# A minibinder at the helical face of an HD domain-containing protein

The target is a bacterial HD domain-containing protein.

Target sequence: MDQHGMLGHIMDHCIEVAKVALFLSNELNKRGQKIDLNLVEASSLLHDLTKTLCLKTKEDHAKTGAVVLKALGYVRVGEVVGEHVHLSRERDPFVISEEEVVNYADKRVRHDRIVSLDERFIDLIDRYGKDARAQQRIESLRGETFTVEAKIFSVLGIDPDALEELIR

Starting binder: MSKEEILKMLLSVQKVILKALKETDDPEAKKNLREEFVNVMELAKYIGGEEFLNDPEFQKMMKEFKKV

A model of the two together, with the target as the first chain:
């Protein structure tokens, strides 16, 4: 019944993503990063903008949402939203960006609950892995996301599995 | 970005959705656009609280939404 982030409680999902992203950003800033908290919050709340529209049109909702936000004058929010599914650029290994935090936070939330990356990607393969190409793309994305997790949590010095307990 | 700036952004997005609703004839596209409008509305209520529900621009937009 519940198609997470699509037909049901997109708002609940985006709020939980914002909580995770803000927690990570605050902790990273304590350790020398310079993440814009307001940008992270706005981008997290709006990251699934246009998602229901893109189901029919086959358009990438991250790209479409980014186009809408940029057209309205919210360029940086649009840039972060545009990267929330797939990080398209090489990043400085020592600087954690708003794009990386929001992208990662989105993968740690299923519906309105914090989950492991393993659980999240099992869910994504179930819902979107219709053939071998789709499964391979999701598996490649999984590998990229674990790399981002290692990058973030090496700075934080905490176990990624402790995330839910630390936020709650 | 301040809370007020985020709310202005959400209202701007809703105006774009309303324009699209008035310009499309496809019933499934209209259904999806209505769902997007409601999702953005719920985010605005979450951020702005009860005070935002009394905003004249929001009220005008809700009247327009009910017509489409």
């Amino acid at each position: 019944m519940d198609q997470h982030g699509m037909l049901g409680h997109i708002m609940d999902h985006c709020i939980e993503v914002a909580k995770v992203a803000l927690f990570l950003s605050n902790e990273l800033n304590k350790r020398g990063q310079k993440i814009d908290l307001n940008l992270v919050e706005a981008s997290s709340l709006l990251h699934d903008l246009t998602k229901t529209l893109c189901l029919k049109t086959k358009e990438d909702h991250a790209k479409t949402g980014a186009v809408v936000l940029k057209a309205l004058g919210y360029v940086r929010v649009g840039e972060v939203v545009g990267e929330h599914v797939h990080l398209s650029r090489e990043r400085d290994p020592f600087v954690i960006s708003e794009e990386e935090v929001v992208n990662y936070a989105d993968k740690r939330v299923r519906h309105d609950r914090i989950v492991s990356l393993d659980e999240r990607f099992i869910d994504l393969i179930d819902r979107y892995g219709k053939d071998a190409r789709a499964q391979q793309r999701i598996e490649s994305l999984r590998g990229e996301t674990f790399t981002v997790e290692a990058k973030i949590f090496s700075v934080l010095g905490i176990d990624p599995d402790a995330l839910e307990e630390l936020i709650r | 970005m301040s809370k007020e700036e985020i709310l202005k952004m959400l209202l701007s997005v809703q105006k774009v959705i309303l324009k699209a609703l008035k310009e499309t004839d496809d019933p499934e596209a209209k259904k999806n656009l209505r769902e997007e409008f409601v999702n953005v509305m719920e985010l605005a209520k979450y951020i702005g609280g009860e005070e935002f529900l009394n905003d004249p621009e929001f009220q005008k937009m809700m009247k327009e939404f009910k017509k489409v």

Every structure and outcome here is a computed prediction, and none has been measured in an assay.

## The binder's second helix

The first mutant puts leucine in place of Glu35 and tryptophan in place of Glu42, and scores level with the starting design. Leu35 keeps the contact with target Leu7 and adds Gln3 and Thr52, while Trp42 lies against target Met11 as the glutamate does. The extra hydrophobic surface brings no evident gain, so the start remains the current lead.

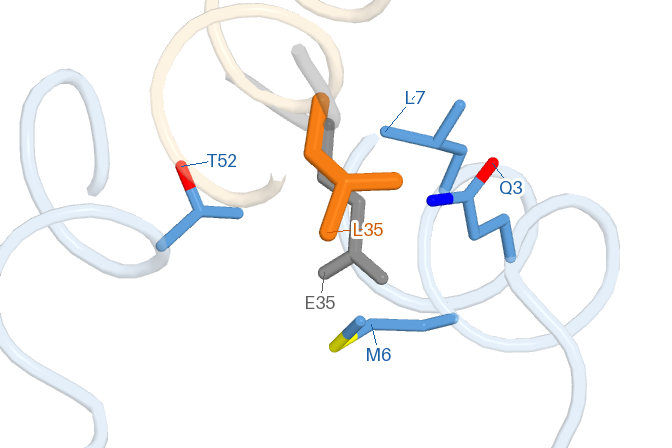
Leucine in place of Glu35 near target Gln3, Leu7 and Thr52, with the old side chain gray, the new one orange and target residues blue. Dashes in these pictures mark polar contacts in a single prediction; only those that persist from model to model count as bonds in the text.

With tryptophan in place of Glu36 and phenylalanine in place of Tyr46, the calculation again has no preference. Glu36 hydrogen-bonds to the target's Thr50–Thr52 stretch; tryptophan bonds to the Leu49 backbone instead and still rests on Thr50 and Leu53. Phe46 keeps target Ile15, suggesting that the tyrosine hydroxyl is dispensable.

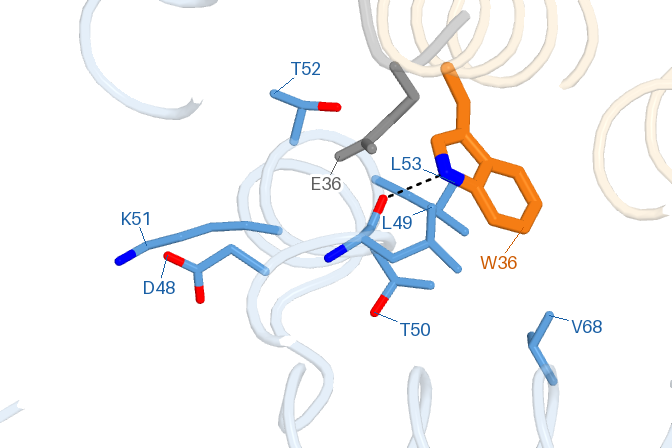
Tryptophan in place of Glu36, beside target Leu49, Thr50, Thr52 and Leu53.

## Contacts with target Leu46, Leu72 and Met11

Glutamine in place of Met9, together with alanine in place of Val13, scores below the current lead. In the lead, Met9 sits among target Leu46, Leu69, Tyr74 and Val77, and Val13 meets Leu49 and Leu72. The mutant cannot be placed reliably, perhaps because a polar amide and a lone methyl serve this greasy surface poorly.

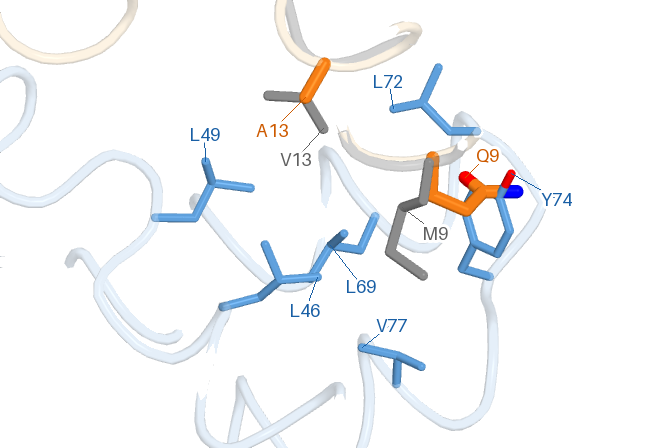
Glutamine in place of Met9 and alanine in place of Val13, laid onto the earlier pose near target Leu46, Leu49, Leu72 and Tyr74.

Alanine in place of Glu42 leaves the score essentially unchanged. It still touches target Met11, so neither the charge nor the length of the glutamate seems necessary.

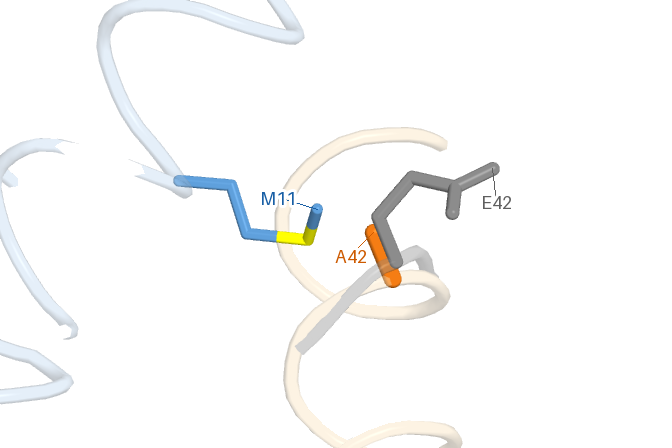
Alanine in place of Glu42, next to target Met11.

A mutant with leucine in place of Met9 and valine in place of Tyr46 is disfavored by the calculation. Its pose is uncertain. Both changes are hydrophobic, and valine may be too short to reach target Ile15 as the ring does, but their effects cannot be separated.

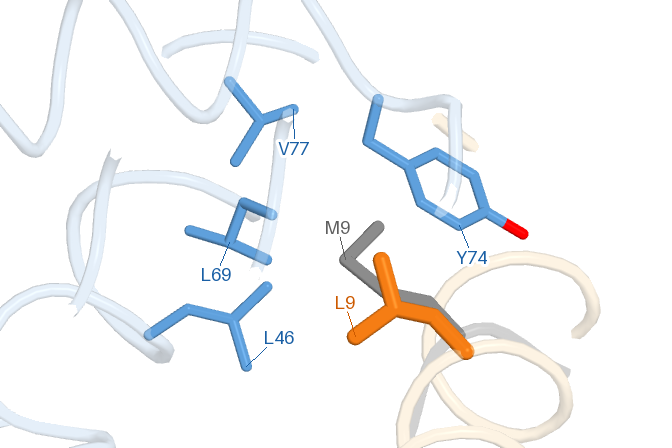
Leucine in place of Met9, among target Leu46, Leu69, Tyr74 and Val77.

Serine in place of Met9, leucine in place of Glu28 and arginine in place of Leu43 give a binder expected to be weaker. No dependable pose emerges. Any of the changes could contribute: serine shrinks a hydrophobic contact, leucine removes an acid beside target Lys56, and arginine brings charge to target Met11 and Leu45.

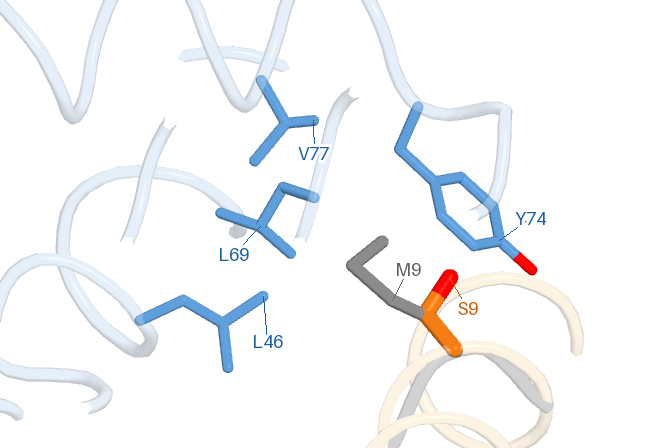
Serine in place of Met9, laid onto the earlier pose with target Leu46, Leu69, Tyr74 and Val77.

The modelled interface deteriorates with glycine in place of Met9 and lysine in place of Glu42, and the docking is unresolved. Since position 42 accepts quite different residues, I suspect the glycine, which vacates the space by target Leu46 and favors helices poorly. The charge reversal cannot be excluded, though.

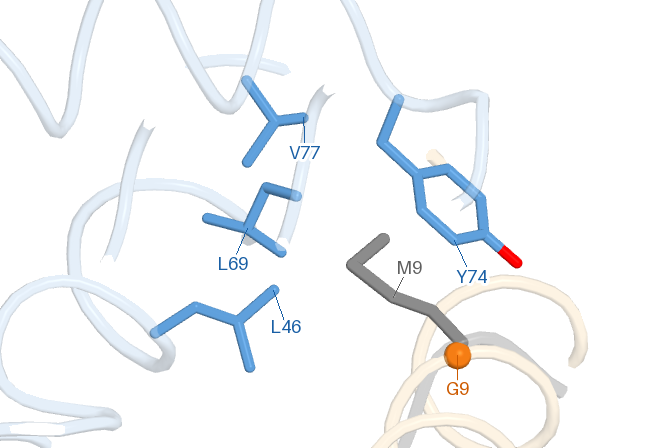
Glycine in place of Met9, facing target Leu46, Leu69, Tyr74 and Val77.

Serine in place of Val13, on its own, is inferior by the score. This mutant also lacks a trustworthy pose. As with the earlier alanine, the likely problem is too little hydrocarbon against target Leu49 and Leu72.

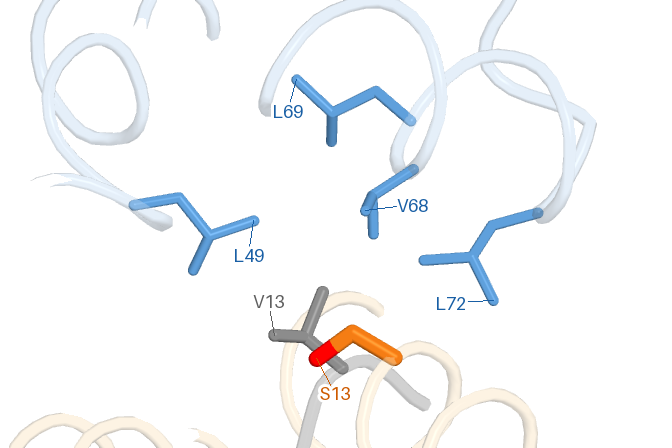
Serine in place of Val13, near target Leu49, Leu69 and Leu72.

## Around target Ile10 and Leu45

With methionine in place of Ile6 and leucine in place of Asn39, the modelled interface improves. Met6 retains the contact with target Ala42. Leu39 settles against target Ile10, which asparagine only grazes, and binder Tyr46 gains target Met11 and Leu45. Exchanging an amide for hydrocarbon here is a plausible cause, though neither change is tested alone. This mutant becomes the current lead.

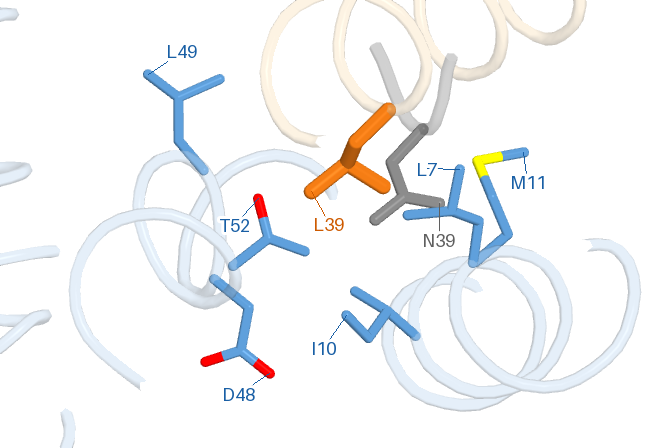
Leucine in place of Asn39, with target Leu7, Ile10, Met11 and Leu49.

Isoleucine in place of Glu36, phenylalanine in place of Leu43 and aspartate in place of Tyr46 score far below that lead. The model finds no convincing arrangement. Isoleucine cannot make the glutamate's side-chain hydrogen bonds, phenylalanine adds bulk by target Met11, and aspartate puts charge where a ring covers target Met11, Ile15 and Leu45. That last mismatch looks the most serious, but it is not isolated.

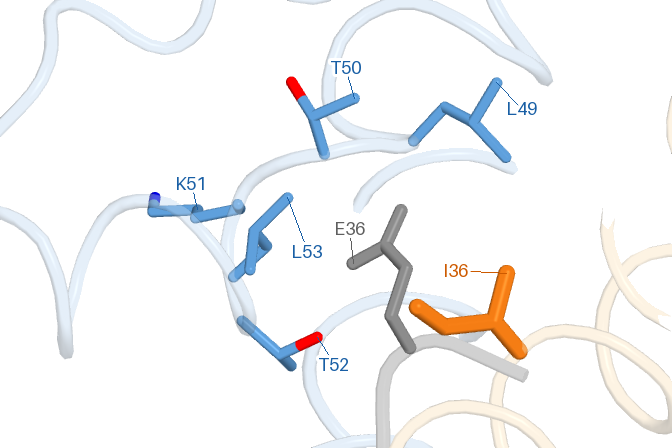
Isoleucine in place of Glu36, beside the target stretch from Leu49 to Leu53.

The calculation disfavors leucine in place of Met9 combined with asparagine in place of Leu43 and methionine in place of Glu51. Again the pose is doubtful. Glu51 has no steady target contact and Leu9 stays hydrophobic, so a polar Asn43 facing target Met11 is a reasonable suspect.

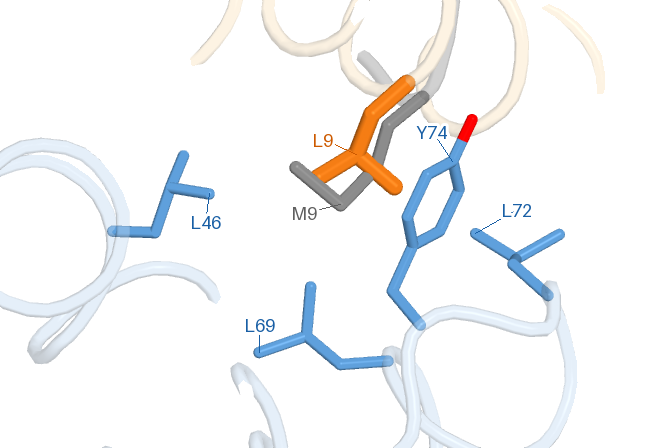
Leucine in place of Met9, near target Leu46, Leu69, Leu72 and Tyr74.

## Target Tyr74, Leu53 and the surface between

Aspartate in place of Ser12 with alanine in place of Asn32 is superior by the score. Asp12 keeps target Leu72 and adds a hydrogen bond to Tyr74, whose hydroxyl is a natural partner for a carboxylate. Ala32 fits against target Leu53 and Lys56, where asparagine makes only glancing contact. Either may help, and both pass into the current lead.

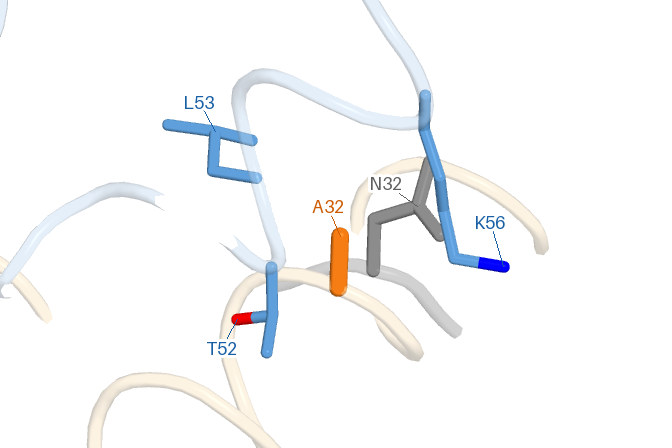
Alanine in place of Asn32, with target Thr52, Leu53 and Lys56.

Phenylalanine in place of Leu10 is predicted to make a much stronger binder. Leucine reaches only target Leu46, whereas the ring spans Leu45 and Leu46, probably filling this hydrophobic surface more completely. Binder Met1 also leaves target Tyr74, gaining a contact with Asn38 and a backbone hydrogen bond to Asp36. This single change owns the gain and joins the current lead.

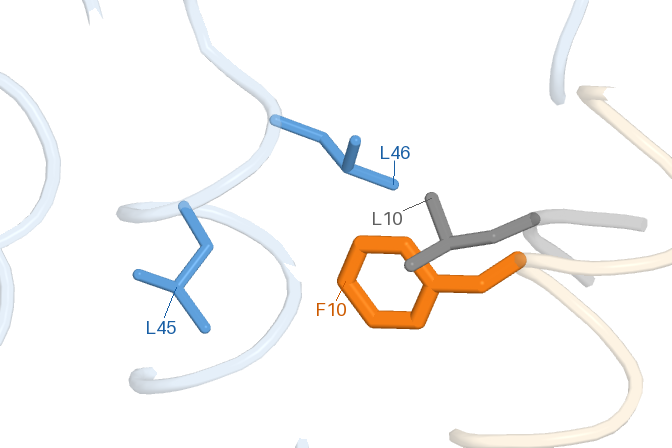
Phenylalanine in place of Leu10, against target Leu45 and Leu46.

Arginine in place of Lys8, leucine in place of Met9 and glycine in place of Ile47 are together favored by the calculation. Arg8, like lysine, merely brushes target Tyr74. Leu9 loses target Leu69 but holds Leu46, Tyr74 and Val77, adding a backbone hydrogen bond with Tyr74. Gly47 largely gives up target Leu45, and binder Glu36 loses backbone partners on the target.

These contacts do not clearly explain the gain, but all three changes enter the current lead. Leucine can evidently serve at position 9, so its earlier setbacks may reflect the accompanying changes or the different background.

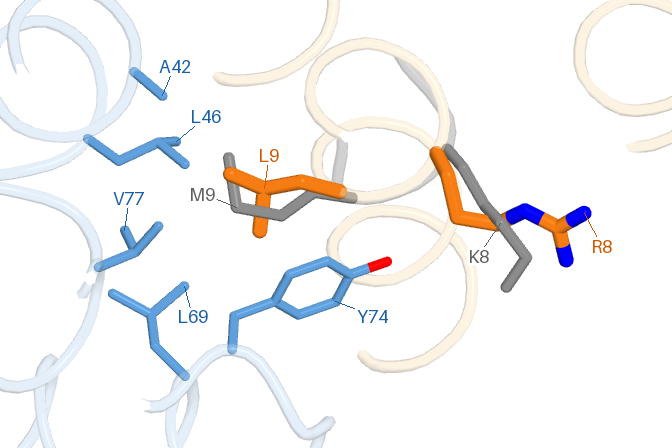
Leucine in place of Met9 and arginine in place of Lys8, near target Leu46, Tyr74 and Val77.

## The edges of the interface

Threonine in place of Ser2 and phenylalanine in place of Val16 score about even with the current lead, which stays. Position 2 still hardly meets target Asn38. Phe16 adds target Val68 to Leu72, but binder Asp12 loses Leu72, possibly offsetting that.

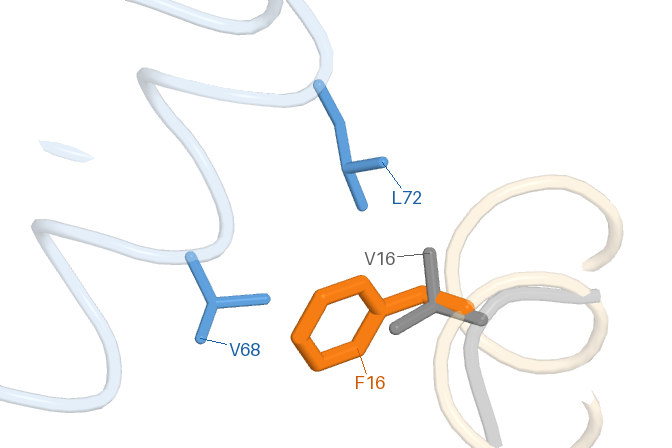
Phenylalanine in place of Val16, beside target Val68 and Leu72.

The calculation is similarly indifferent to isoleucine in place of Ala29 with threonine in place of Val38. Ile29 picks up target Leu53 and Thr38 reaches target Leu7, where the original residues do little. These added contacts apparently count for little, and neither change is kept.

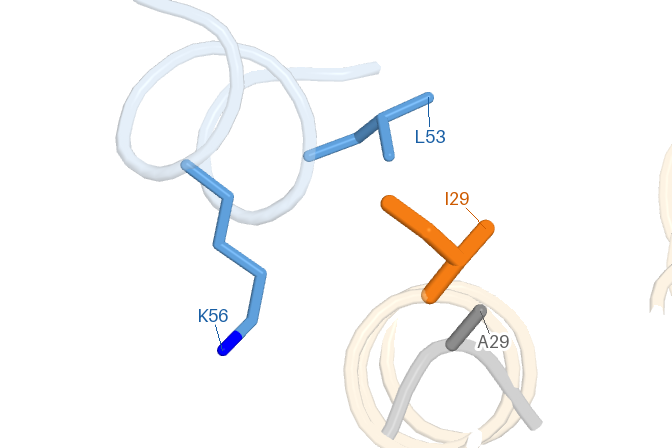
Isoleucine in place of Ala29, near target Leu53 and Lys56.

Glutamate in place of Asp12, valine in place of Asp26 and histidine in place of Glu35 make the modelled interface deteriorate. Glu12 still touches target Tyr74 but loses the hydrogen bond and Leu72, suggesting that aspartate's shorter reach fits better. His35 trades target Leu7 for a hydrogen bond to Gln3, and position 26 stays clear of the target. Binder Glu28 also loses target Lys56, so the cost may be shared.

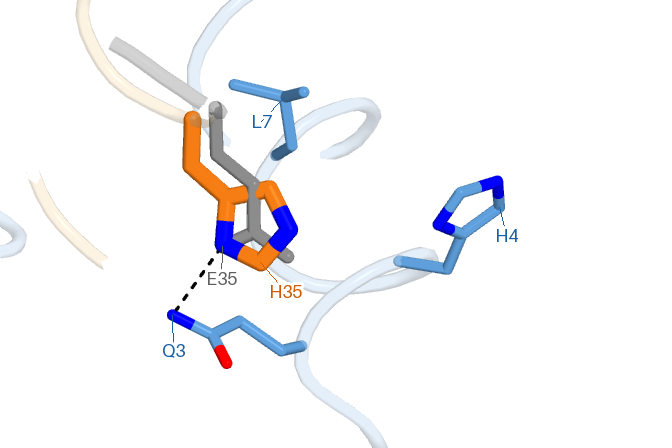
Histidine in place of Glu35, with target Gln3, His4 and Leu7.

With alanine in place of Met1 and tryptophan in place of both Ala32 and Leu43, the mutant is far inferior by the score. Ala1 keeps its backbone hydrogen bonds but sheds methionine's packing on target Asn38, Leu39, Ala42 and Val77. Trp32 exchanges target Leu53 for Thr52 and Lys56. Trp43 extends beyond target Met11 and Leu45 to Ile10, Cys14, Leu46 and Leu49, yet binder Leu39 loses target Ile10. The large rings may displace useful neighbors, though the truncated methionine could matter as much.

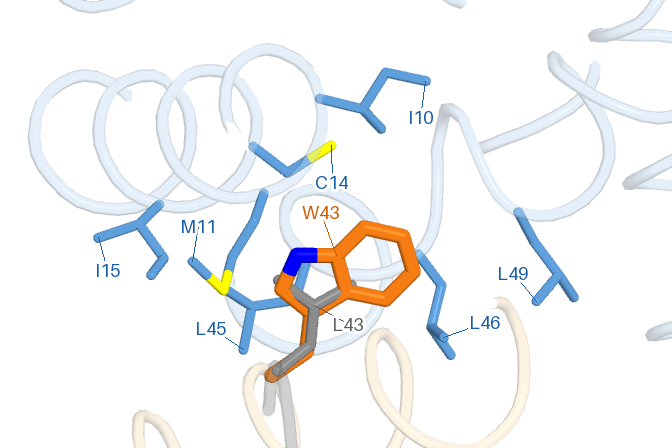
Tryptophan in place of Leu43, among target Ile10, Met11, Cys14, Leu45, Leu46 and Leu49.

## What this target wants from a binder

The best design carries Met6, Arg8, Leu9, Phe10, Asp12, Ala32, Leu39 and Gly47 as its changes. It scores far above the start, with a confidently predicted interface.

Final binder: MSKEEMLRLFLDVQKVILKALKETDDPEAKKALREEFVLVMELAKYGGGEEFLNDPEFQKMMKEFKKV

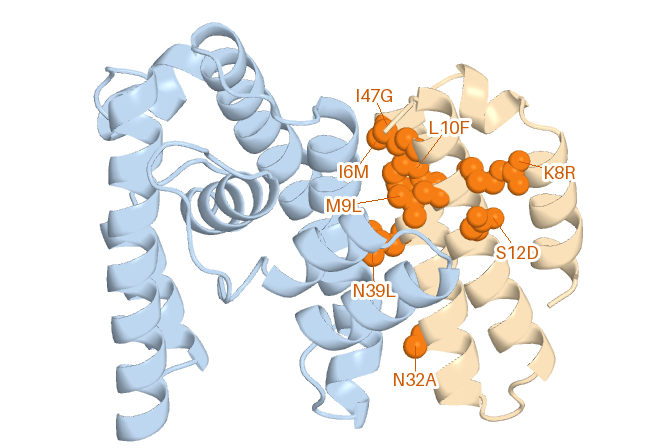
The final complex, with the target pale blue, the binder pale orange and side chains that differ from the start as orange spheres.

The predictions favor a well-fitted hydrophobic center. On the binder's first helix, that means phenylalanine at 10 over target Leu45 and Leu46, leucine or methionine at 9 by Tyr74 and Val77, and valine at 13 against Leu49. On the second, the favored designs have leucines at 39 and 43 around target Ile10 and Met11, and an aromatic ring at 46 on Ile15.

At the margins, they pair Asp12 with target Tyr74, Glu28 with target Lys56 and a small Ala32 with target Leu53, and keep Met1 over target Leu39 and Val77. Position 42 tolerates both alanine and tryptophan, while extra bulk at 16 or 29 brings no evident benefit.

The calculations argue against small or polar residues at 9, 13 and 46, and against polar or bulkier replacements for Leu43. Of these warnings, only serine at 13 rests on a lone change; the others are inferred from combinations.